# Editing a minibinder against a DUF3168 domain-containing protein

The target is a DUF3168 domain-containing protein from Nitratireductor, possibly a single domain of it: MASPLLELQGAVFSALSQDAQLTGLIGPGKLHDLTPAELAFPYITFGRVTRHDWGTASEEGAEILFSLHVWSRKRGKAEALEVMERVTAILHDRPLALAEHHLINLRVEQEALSFNADLDAFHGSLRLRAVVEIAAG

The starting binder is a 70-residue minibinder: MSREERRRAAMEEIREQFERSVAIVLSRGAEKLRRPDGPESPADILARTRRMLEVLLEQFVEAMARALRQ

Modelled complex:
């Protein structure tokens, strides 16, 4: 049985990678788990993932918190904000299909945008929370 | 849109998401109960349904508290 974290991350990756409007904003192949050494801006990285079980010994469900990070250099804050708004439109309150588990809800809880002087780039941060029912087997 | 209007819209969205999530949980529970040869006993289905509703309620209360604080 696949991890609910792995299924959720895969579903998020699929939803973002298949969206034509997002691909138009950032280009193809711009979603990564790690900051790529040579990938051109803009791009999106998956951030920290935390799982909280529902408090029984059986794994019946979980809350999963994770972040997505938008990195961008063009048009000041505008490029980053457009990407963040499109990512939110794809994910917030949308019924993503998981393979064996079931997504009950997904919401964008917090958005932040700042300039990272070390990378000379704008950094958009989206924090998301999902409630997932774990399949009985 | 004013600060008060944005807060009210956020609270309405939170309420709507909660209602949809509850509907999903109840529908899934009911479907499982209609299948007498499924892998879960009725008691386990009801216990799981209760636990999911409790998580959703906690999520709702926390989200509303955040909306009231801005």

The site spans several β-strands and neighbouring loops of the target. Its hydrophobic residues, Trp54, Ile104 and Val131, are accompanied by polar His92, His102 and Asn105, basic Arg107 and Arg129, and acids that include Glu60, Asp93, Glu109 and Glu133. The binder meets this surface with two helices.

All structures and outcomes are computed rather than measured, with each effect judged by comparing predicted interfaces. Every design is made from, and compared with, the best so far, called the parent.

## 1. Positions 24 and 63

Changing isoleucine 24 to valine and alanine 63 to asparagine makes the modelled interaction stronger, and both edits are carried forward. On the first helix, Val24 only grazes target His102 and Ile104, as isoleucine does. On the second, Asn63 brushes target Arg107 and Arg129, where alanine has no lasting contact. Binder Arg51 also begins to pack against target Glu60. These small shifts do not clearly explain the gain.

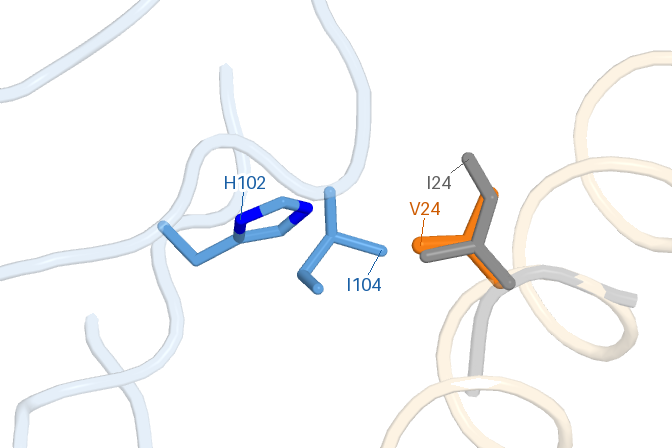
Isoleucine 24 to valine beside target His102 and Ile104, with the old side chain in gray, the new one in orange and target residues in blue. Only one of the repeated predictions is pictured each time, with dashes for its possible hydrogen bonds; the text follows the consensus of the predictions, so the two can differ.

## 2. Positions 28 and 58

With arginine 28 to tyrosine and glutamate 58 to serine, the modelled interaction becomes far weaker. In the parent, Arg28 lies against target His102, hydrogen-bonds to it and forms a salt bridge with target Glu133, while binder Glu58 rests on target Trp54. The variant cannot be placed reliably, so its contacts are unknown. Tyrosine has no positive charge to offer a glutamate, which is a plausible cause, although the serine may contribute.

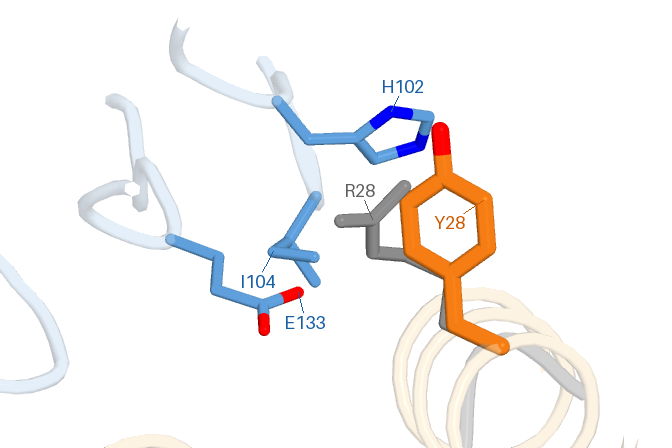
Arginine 28 to tyrosine, overlaid on the parent's pose, with target His102, Ile104 and Glu133.

## 3. Positions 20 and 66

The edits arginine 20 to serine and arginine 66 to leucine greatly weaken the modelled interaction. Arg20, on the first helix, pairs with target Asp93, and Arg66, on the second, with target Glu109. Neither replacement keeps a steady contact. Leucine does remove a positive charge from beside target Arg129, but any relief is apparently outweighed by the lost salt bridges.

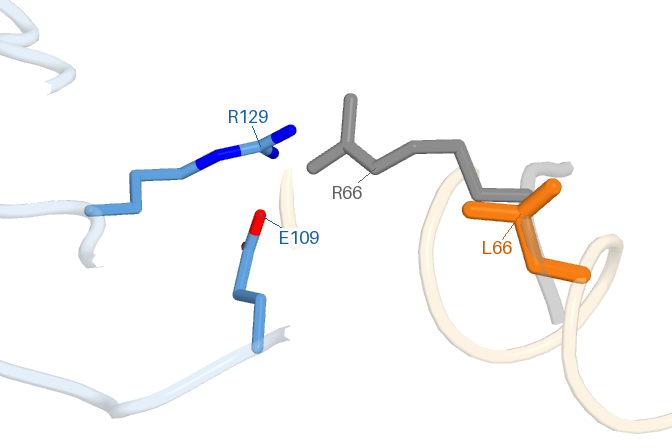
Arginine 66 to leucine, with target Glu109 and Arg129.

## 4. Positions 21 and 28

This design combines serine 21 to asparagine with arginine 28 to leucine, and its modelled interaction is much weaker. The parent's Ser21 hydrogen-bonds to target Asn105, an arrangement that a longer side chain might disturb. Leucine can reproduce neither the hydrogen bond from binder Arg28 to target His102 nor its salt bridge to target Glu133. Both explanations are tentative, since the prediction gives the variant no trustworthy position.

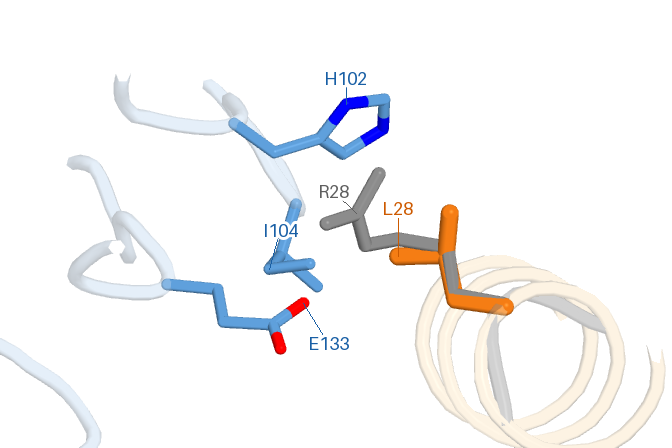
Arginine 28 to leucine, superimposed on the parent's pose, with target His102, Ile104 and Glu133.

## 5. Positions 20 and 66

After arginine 20 to histidine and arginine 66 to isoleucine, the modelled interaction weakens sharply. How this variant sits on the target is uncertain. Histidine is shorter than arginine and mostly neutral, and isoleucine is nonpolar, so neither is likely to preserve the pairing with target Asp93 or Glu109. As in design 3, the two arginines change together, and their separate contributions remain unknown.

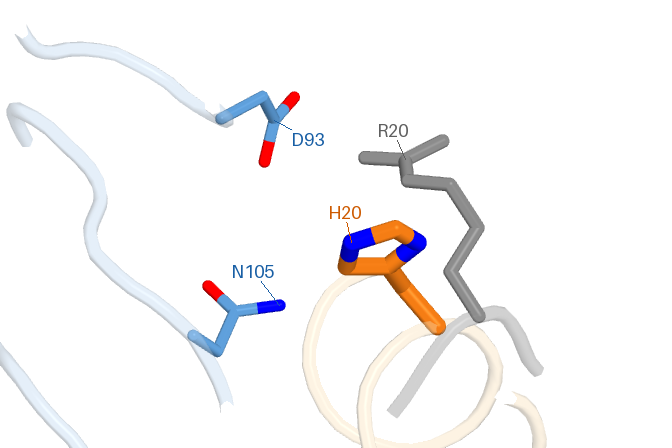
Arginine 20 to histidine, with target Asp93 and Asn105.

## 6. Positions 52 and 58

Editing methionine 52 to asparagine and glutamate 58 to leucine gives a far weaker modelled interaction. On the parent's second helix, Met52 fits against target Glu60, Gly61 and Glu133, and Glu58 against target Trp54. Flexible methionine can follow the carbon portions of even charged side chains, which a short polar amide probably does less well. No dependable pose emerges to test this reading or to reveal the leucine's role.

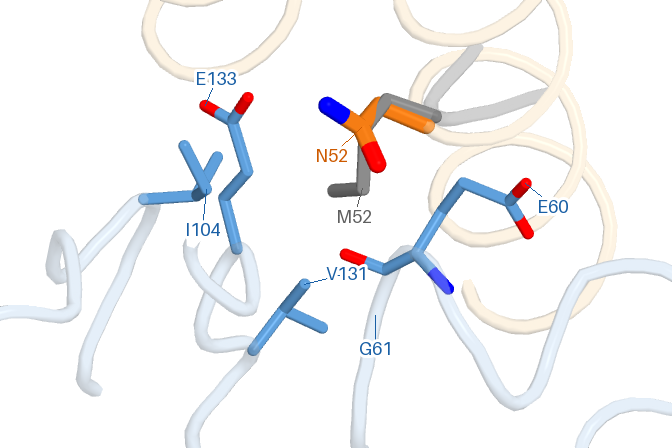
Methionine 52 to asparagine, placed on the parent's pose, with target Glu60, Gly61, Ile104, Val131 and Glu133.

## 7. Positions 13 and 24

Glutamate 13 to aspartate, together with valine 24 to threonine, strengthens the modelled interaction, and this design becomes the parent. Binder Asp13 keeps the hydrogen bond to target His92 and remains near the like charge of target Asp93, but adds a salt bridge to target Arg107. Binder Thr24, like valine, only skims target His102 and Ile104, and binder Arg51 stops packing against target Glu60. The shorter acid may position its charge better, though its effect is not isolated from the threonine's.

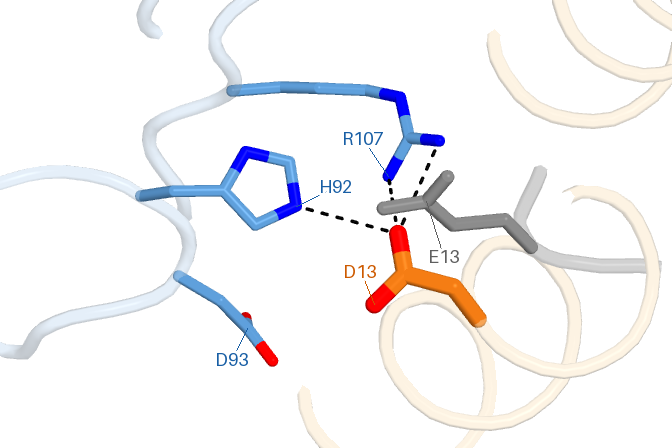
Glutamate 13 to aspartate, with target His92, Asp93 and Arg107.

## 8. Positions 32 and 51

Changing lysine 32 to methionine and arginine 51 to leucine leaves the modelled interaction much weaker. The parent uses Lys32 to pair with target Glu133 and Arg51 to pair with target Glu60. Both replacements are nonpolar, and the variant's placement is unresolved. The result suggests that this acidic part of the site needs at least one of these positive charges.

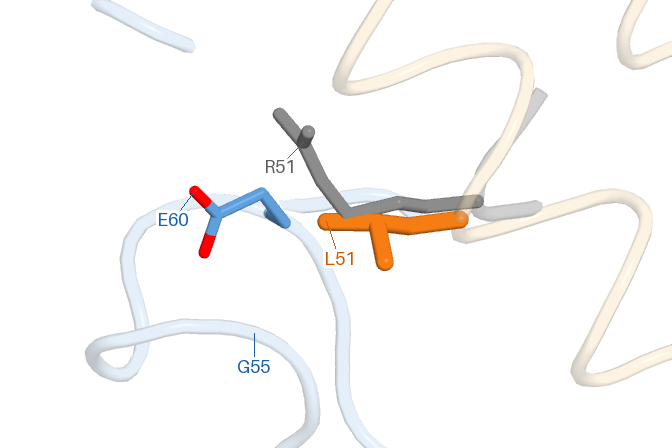
Arginine 51 to leucine, with target Gly55 and Glu60.

## 9. Positions 52 and 62

With methionine 52 to alanine and glutamate 62 to arginine, the modelled interaction is far weaker, and the binder adopts a different pose. The parent's Met52 lies against target Trp54 and Glu133, whereas alanine meets target Ile104. Binder Glu62 forms a salt bridge with target Arg129, whereas arginine ends up against the similarly charged target Arg107. Lost packing and charge repulsion could each contribute.

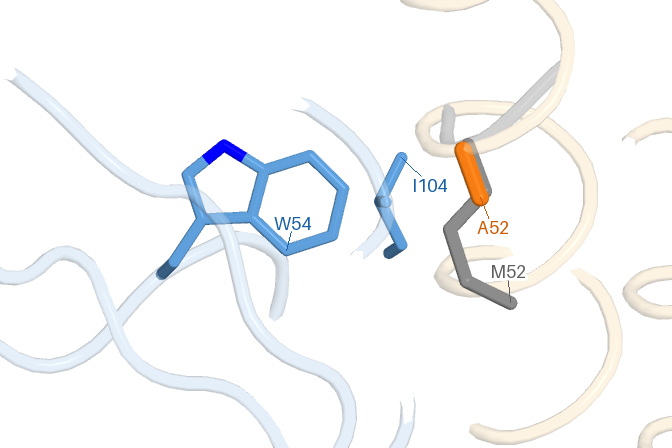
Methionine 52 to alanine, with the parent overlaid on the variant's pose, beside target Trp54 and Ile104.

## 10. Positions 13 and 48

Aspartate 13 to tyrosine and arginine 48 to isoleucine together weaken the modelled interaction greatly. Binder Tyr13 packs against and hydrogen-bonds to target Asp93, giving up the links to target His92 and Arg107. The parent's Arg48 hydrogen-bonds to the target backbone at Glu60 and Ile134 and pairs with target Glu133; isoleucine offers only packing, against target Trp54, Glu59 and Glu60.

Binder Gln17 also loses hydrogen bonds to target Asp93 and the Leu106 backbone. New contacts appear, including a salt bridge from binder Lys32 to target Glu59, but they seem a poor substitute for the original polar network.

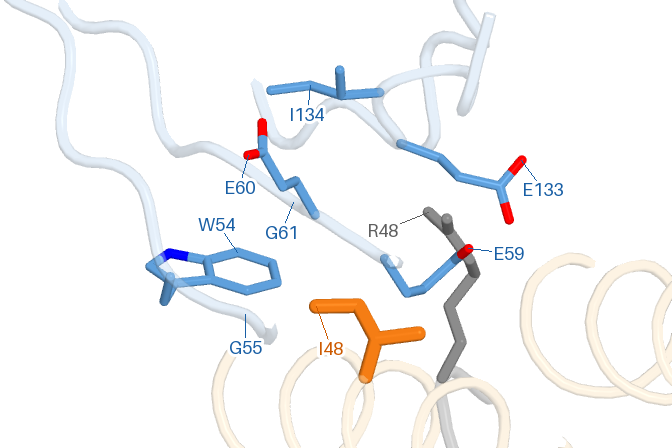
Arginine 48 to isoleucine, with target Trp54, Gly55, Glu59, Glu60, Gly61, Glu133 and Ile134.

## 11. Positions 52 and 56

Combining methionine 52 to alanine with leucine 56 to glutamine produces a much weaker modelled interaction. Binder Ala52 still touches target Trp54 but no longer reaches target Glu133. Binder Gln56 retains leucine's contact with target Ile104 and adds a hydrogen bond to target Asn105. However, binder Arg48, Arg51 and Arg66 lose their salt bridges, which suggests that nonpolar bulk here helps hold the helix where its charges can pair.

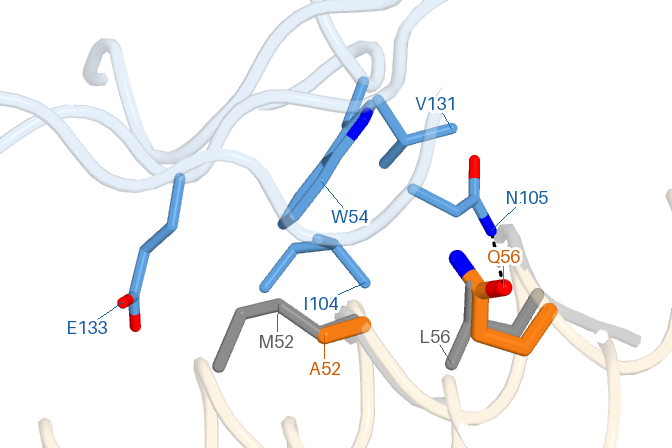
Methionine 52 to alanine and leucine 56 to glutamine, with target Trp54, Ile104, Asn105, Val131 and Glu133.

## 12. Positions 57 and 61

With leucine 57 to arginine and valine 61 to arginine, the modelled interaction gets stronger, and both edits pass into the new parent. Neither position on the second helix makes a persistent target contact before or after, so contacts do not explain the result. Arginine may suit an exposed helical surface better, or the extra positive charge may complement the acidic site from a distance.

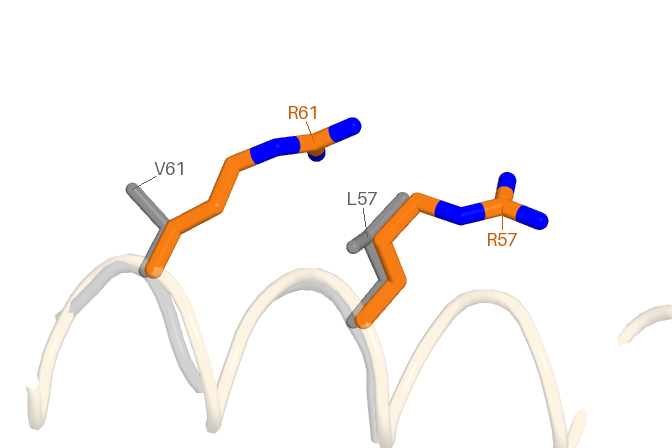
Leucine 57 to arginine and valine 61 to arginine, with no target residue near enough to be drawn.

## 13. Positions 13 and 51

The edits aspartate 13 to lysine and arginine 51 to tyrosine make the modelled interaction far weaker. Binder Lys13 abandons target His92 and Arg107 and finds no steady partner. Binder Tyr51 exchanges the salt bridge to target Glu60 for packing against target Trp54 and Glu59 and hydrogen bonds to the target backbone at Glu60 and Ala62. Binder Gln17 and Arg48 also lose some contacts. Added packing, here and elsewhere, apparently cannot make up for these losses.

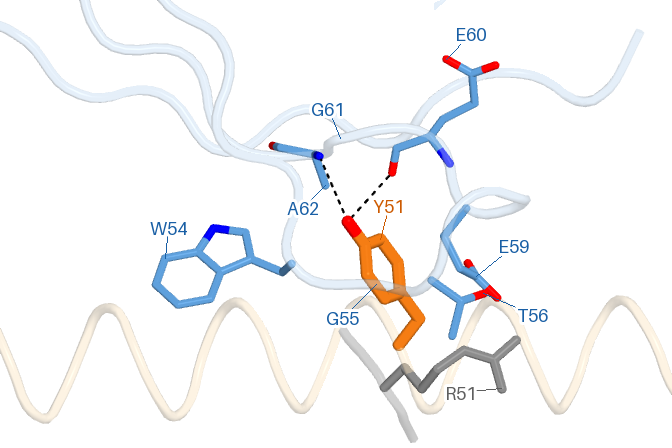
Arginine 51 to tyrosine, with target Trp54, Gly55, Thr56, Glu59, Glu60, Gly61 and Ala62.

## 14. Positions 14 and 58

Changing isoleucine 14 to valine and glutamate 58 to arginine leaves the modelled interaction essentially unchanged, and the parent is retained. Either side chain at binder position 14 only brushes target Arg107. Binder Glu58 has no steady contact in this parent, while arginine reaches target Glu63 to form a salt bridge. That gain may be offset by the loss of the bridges from binder Glu62 and Arg66 to target Arg129 and Glu109, respectively.

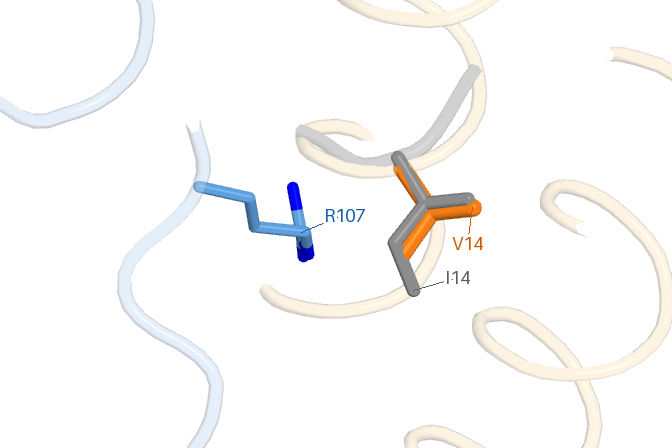
Isoleucine 14 to valine, with target Arg107.

## 15. Positions 13 and 17

When aspartate 13 to glutamate accompanies glutamine 17 to arginine, the modelled interaction weakens sharply. The parent's Gln17 hydrogen-bonds to target Asp93, Arg107 and the Leu106 backbone, since its amide can both donate and accept. Arginine pairs with target Asp93 but loses the other hydrogen bonds and brings positive charge against target Arg107. Binder Glu13 loses the links to target His92 and Arg107, and the salt bridges of binder Glu62 and Arg66 also disappear. Earlier parents carry Glu13, which casts suspicion on the arginine without isolating it.

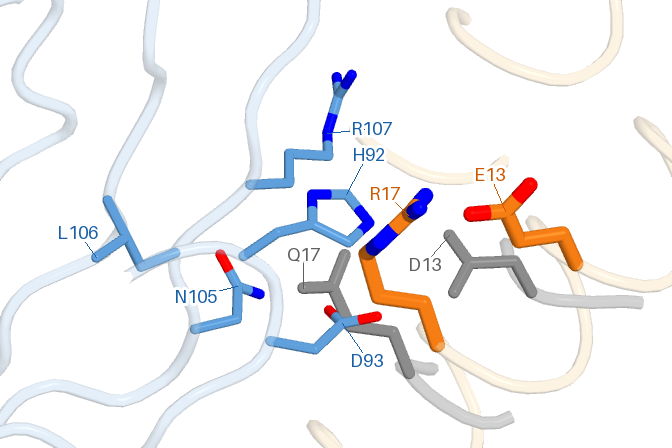
Glutamine 17 to arginine and aspartate 13 to glutamate, with target His92, Asp93, Asn105, Leu106 and Arg107.

## 16. Positions 28 and 66

Arginine 28 to valine and arginine 66 to lysine yield a much weaker modelled interaction. Binder Val28 still rests on target His102, but without the hydrogen bond to it or the salt bridge to target Glu133. Binder Lys66 keeps its charge yet no longer engages target Glu109, and binder Glu62 separates from target Arg129. Arginine's reach and hydrogen-bonding geometry may therefore matter as well as its charge.

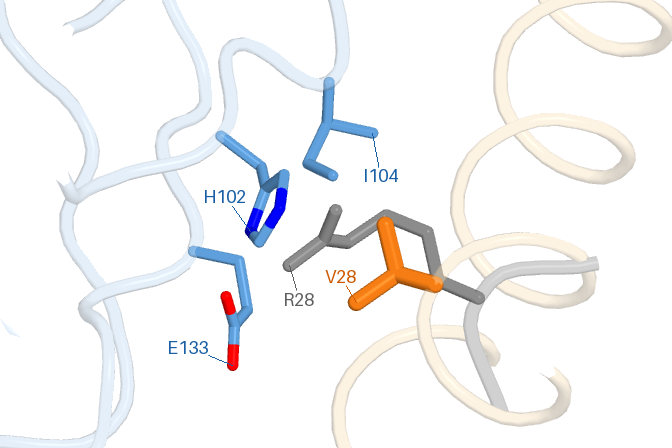
Arginine 28 to valine, with target His102, Ile104 and Glu133.

## The resulting binder and what the target favors

Design 12 is the best overall, with a confidently predicted interface and a modelled interaction far stronger than that of the starting binder. It carries glutamate 13 to aspartate, isoleucine 24 to threonine (by way of valine), leucine 57 to arginine, valine 61 to arginine and alanine 63 to asparagine.

Its sequence is: MSREERRRAAMEDIREQFERSVATVLSRGAEKLRRPDGPESPADILARTRRMLEVLREQFRENMARALRQ

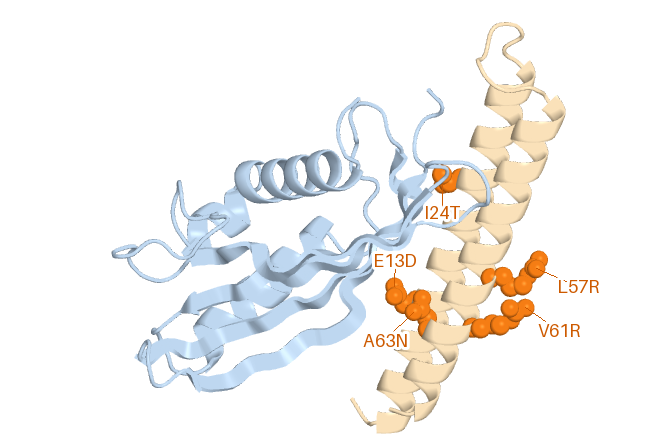
The whole final complex, with the target in pale blue, the binder in pale orange and side chains that differ from the start as orange spheres.

The predictions favor a binder that meets the target's acids with long basic side chains: Arg20 for target Asp93, Arg51 for target Glu60, Arg66 for target Glu109, and Arg28, Lys32 and Arg48 around target Glu133. The target's own arginines, Arg107 and Arg129, are matched by a short acid at binder position 13 and a glutamate at 62. Neutral polar groups complete the network, with binder Gln17 linking target Asp93 and Arg107, and binder Ser21 and Gln59 bonding to target Asn105. Nonpolar packing comes from binder Met52 and Val55 against target Trp54, and binder Val25 and Leu56 against target Ile104.

Because the edits come in pairs, these preferences are inferences about individual positions. Taken together, the predictions disfavor removing paired charges, shrinking binder Met52 or placing positive charge against target Arg107, even when new packing or hydrogen bonds result. They favor keeping the charged network and its nonpolar support, while making modest edits around it and placing arginine at positions 57 and 61, outside the contact surface.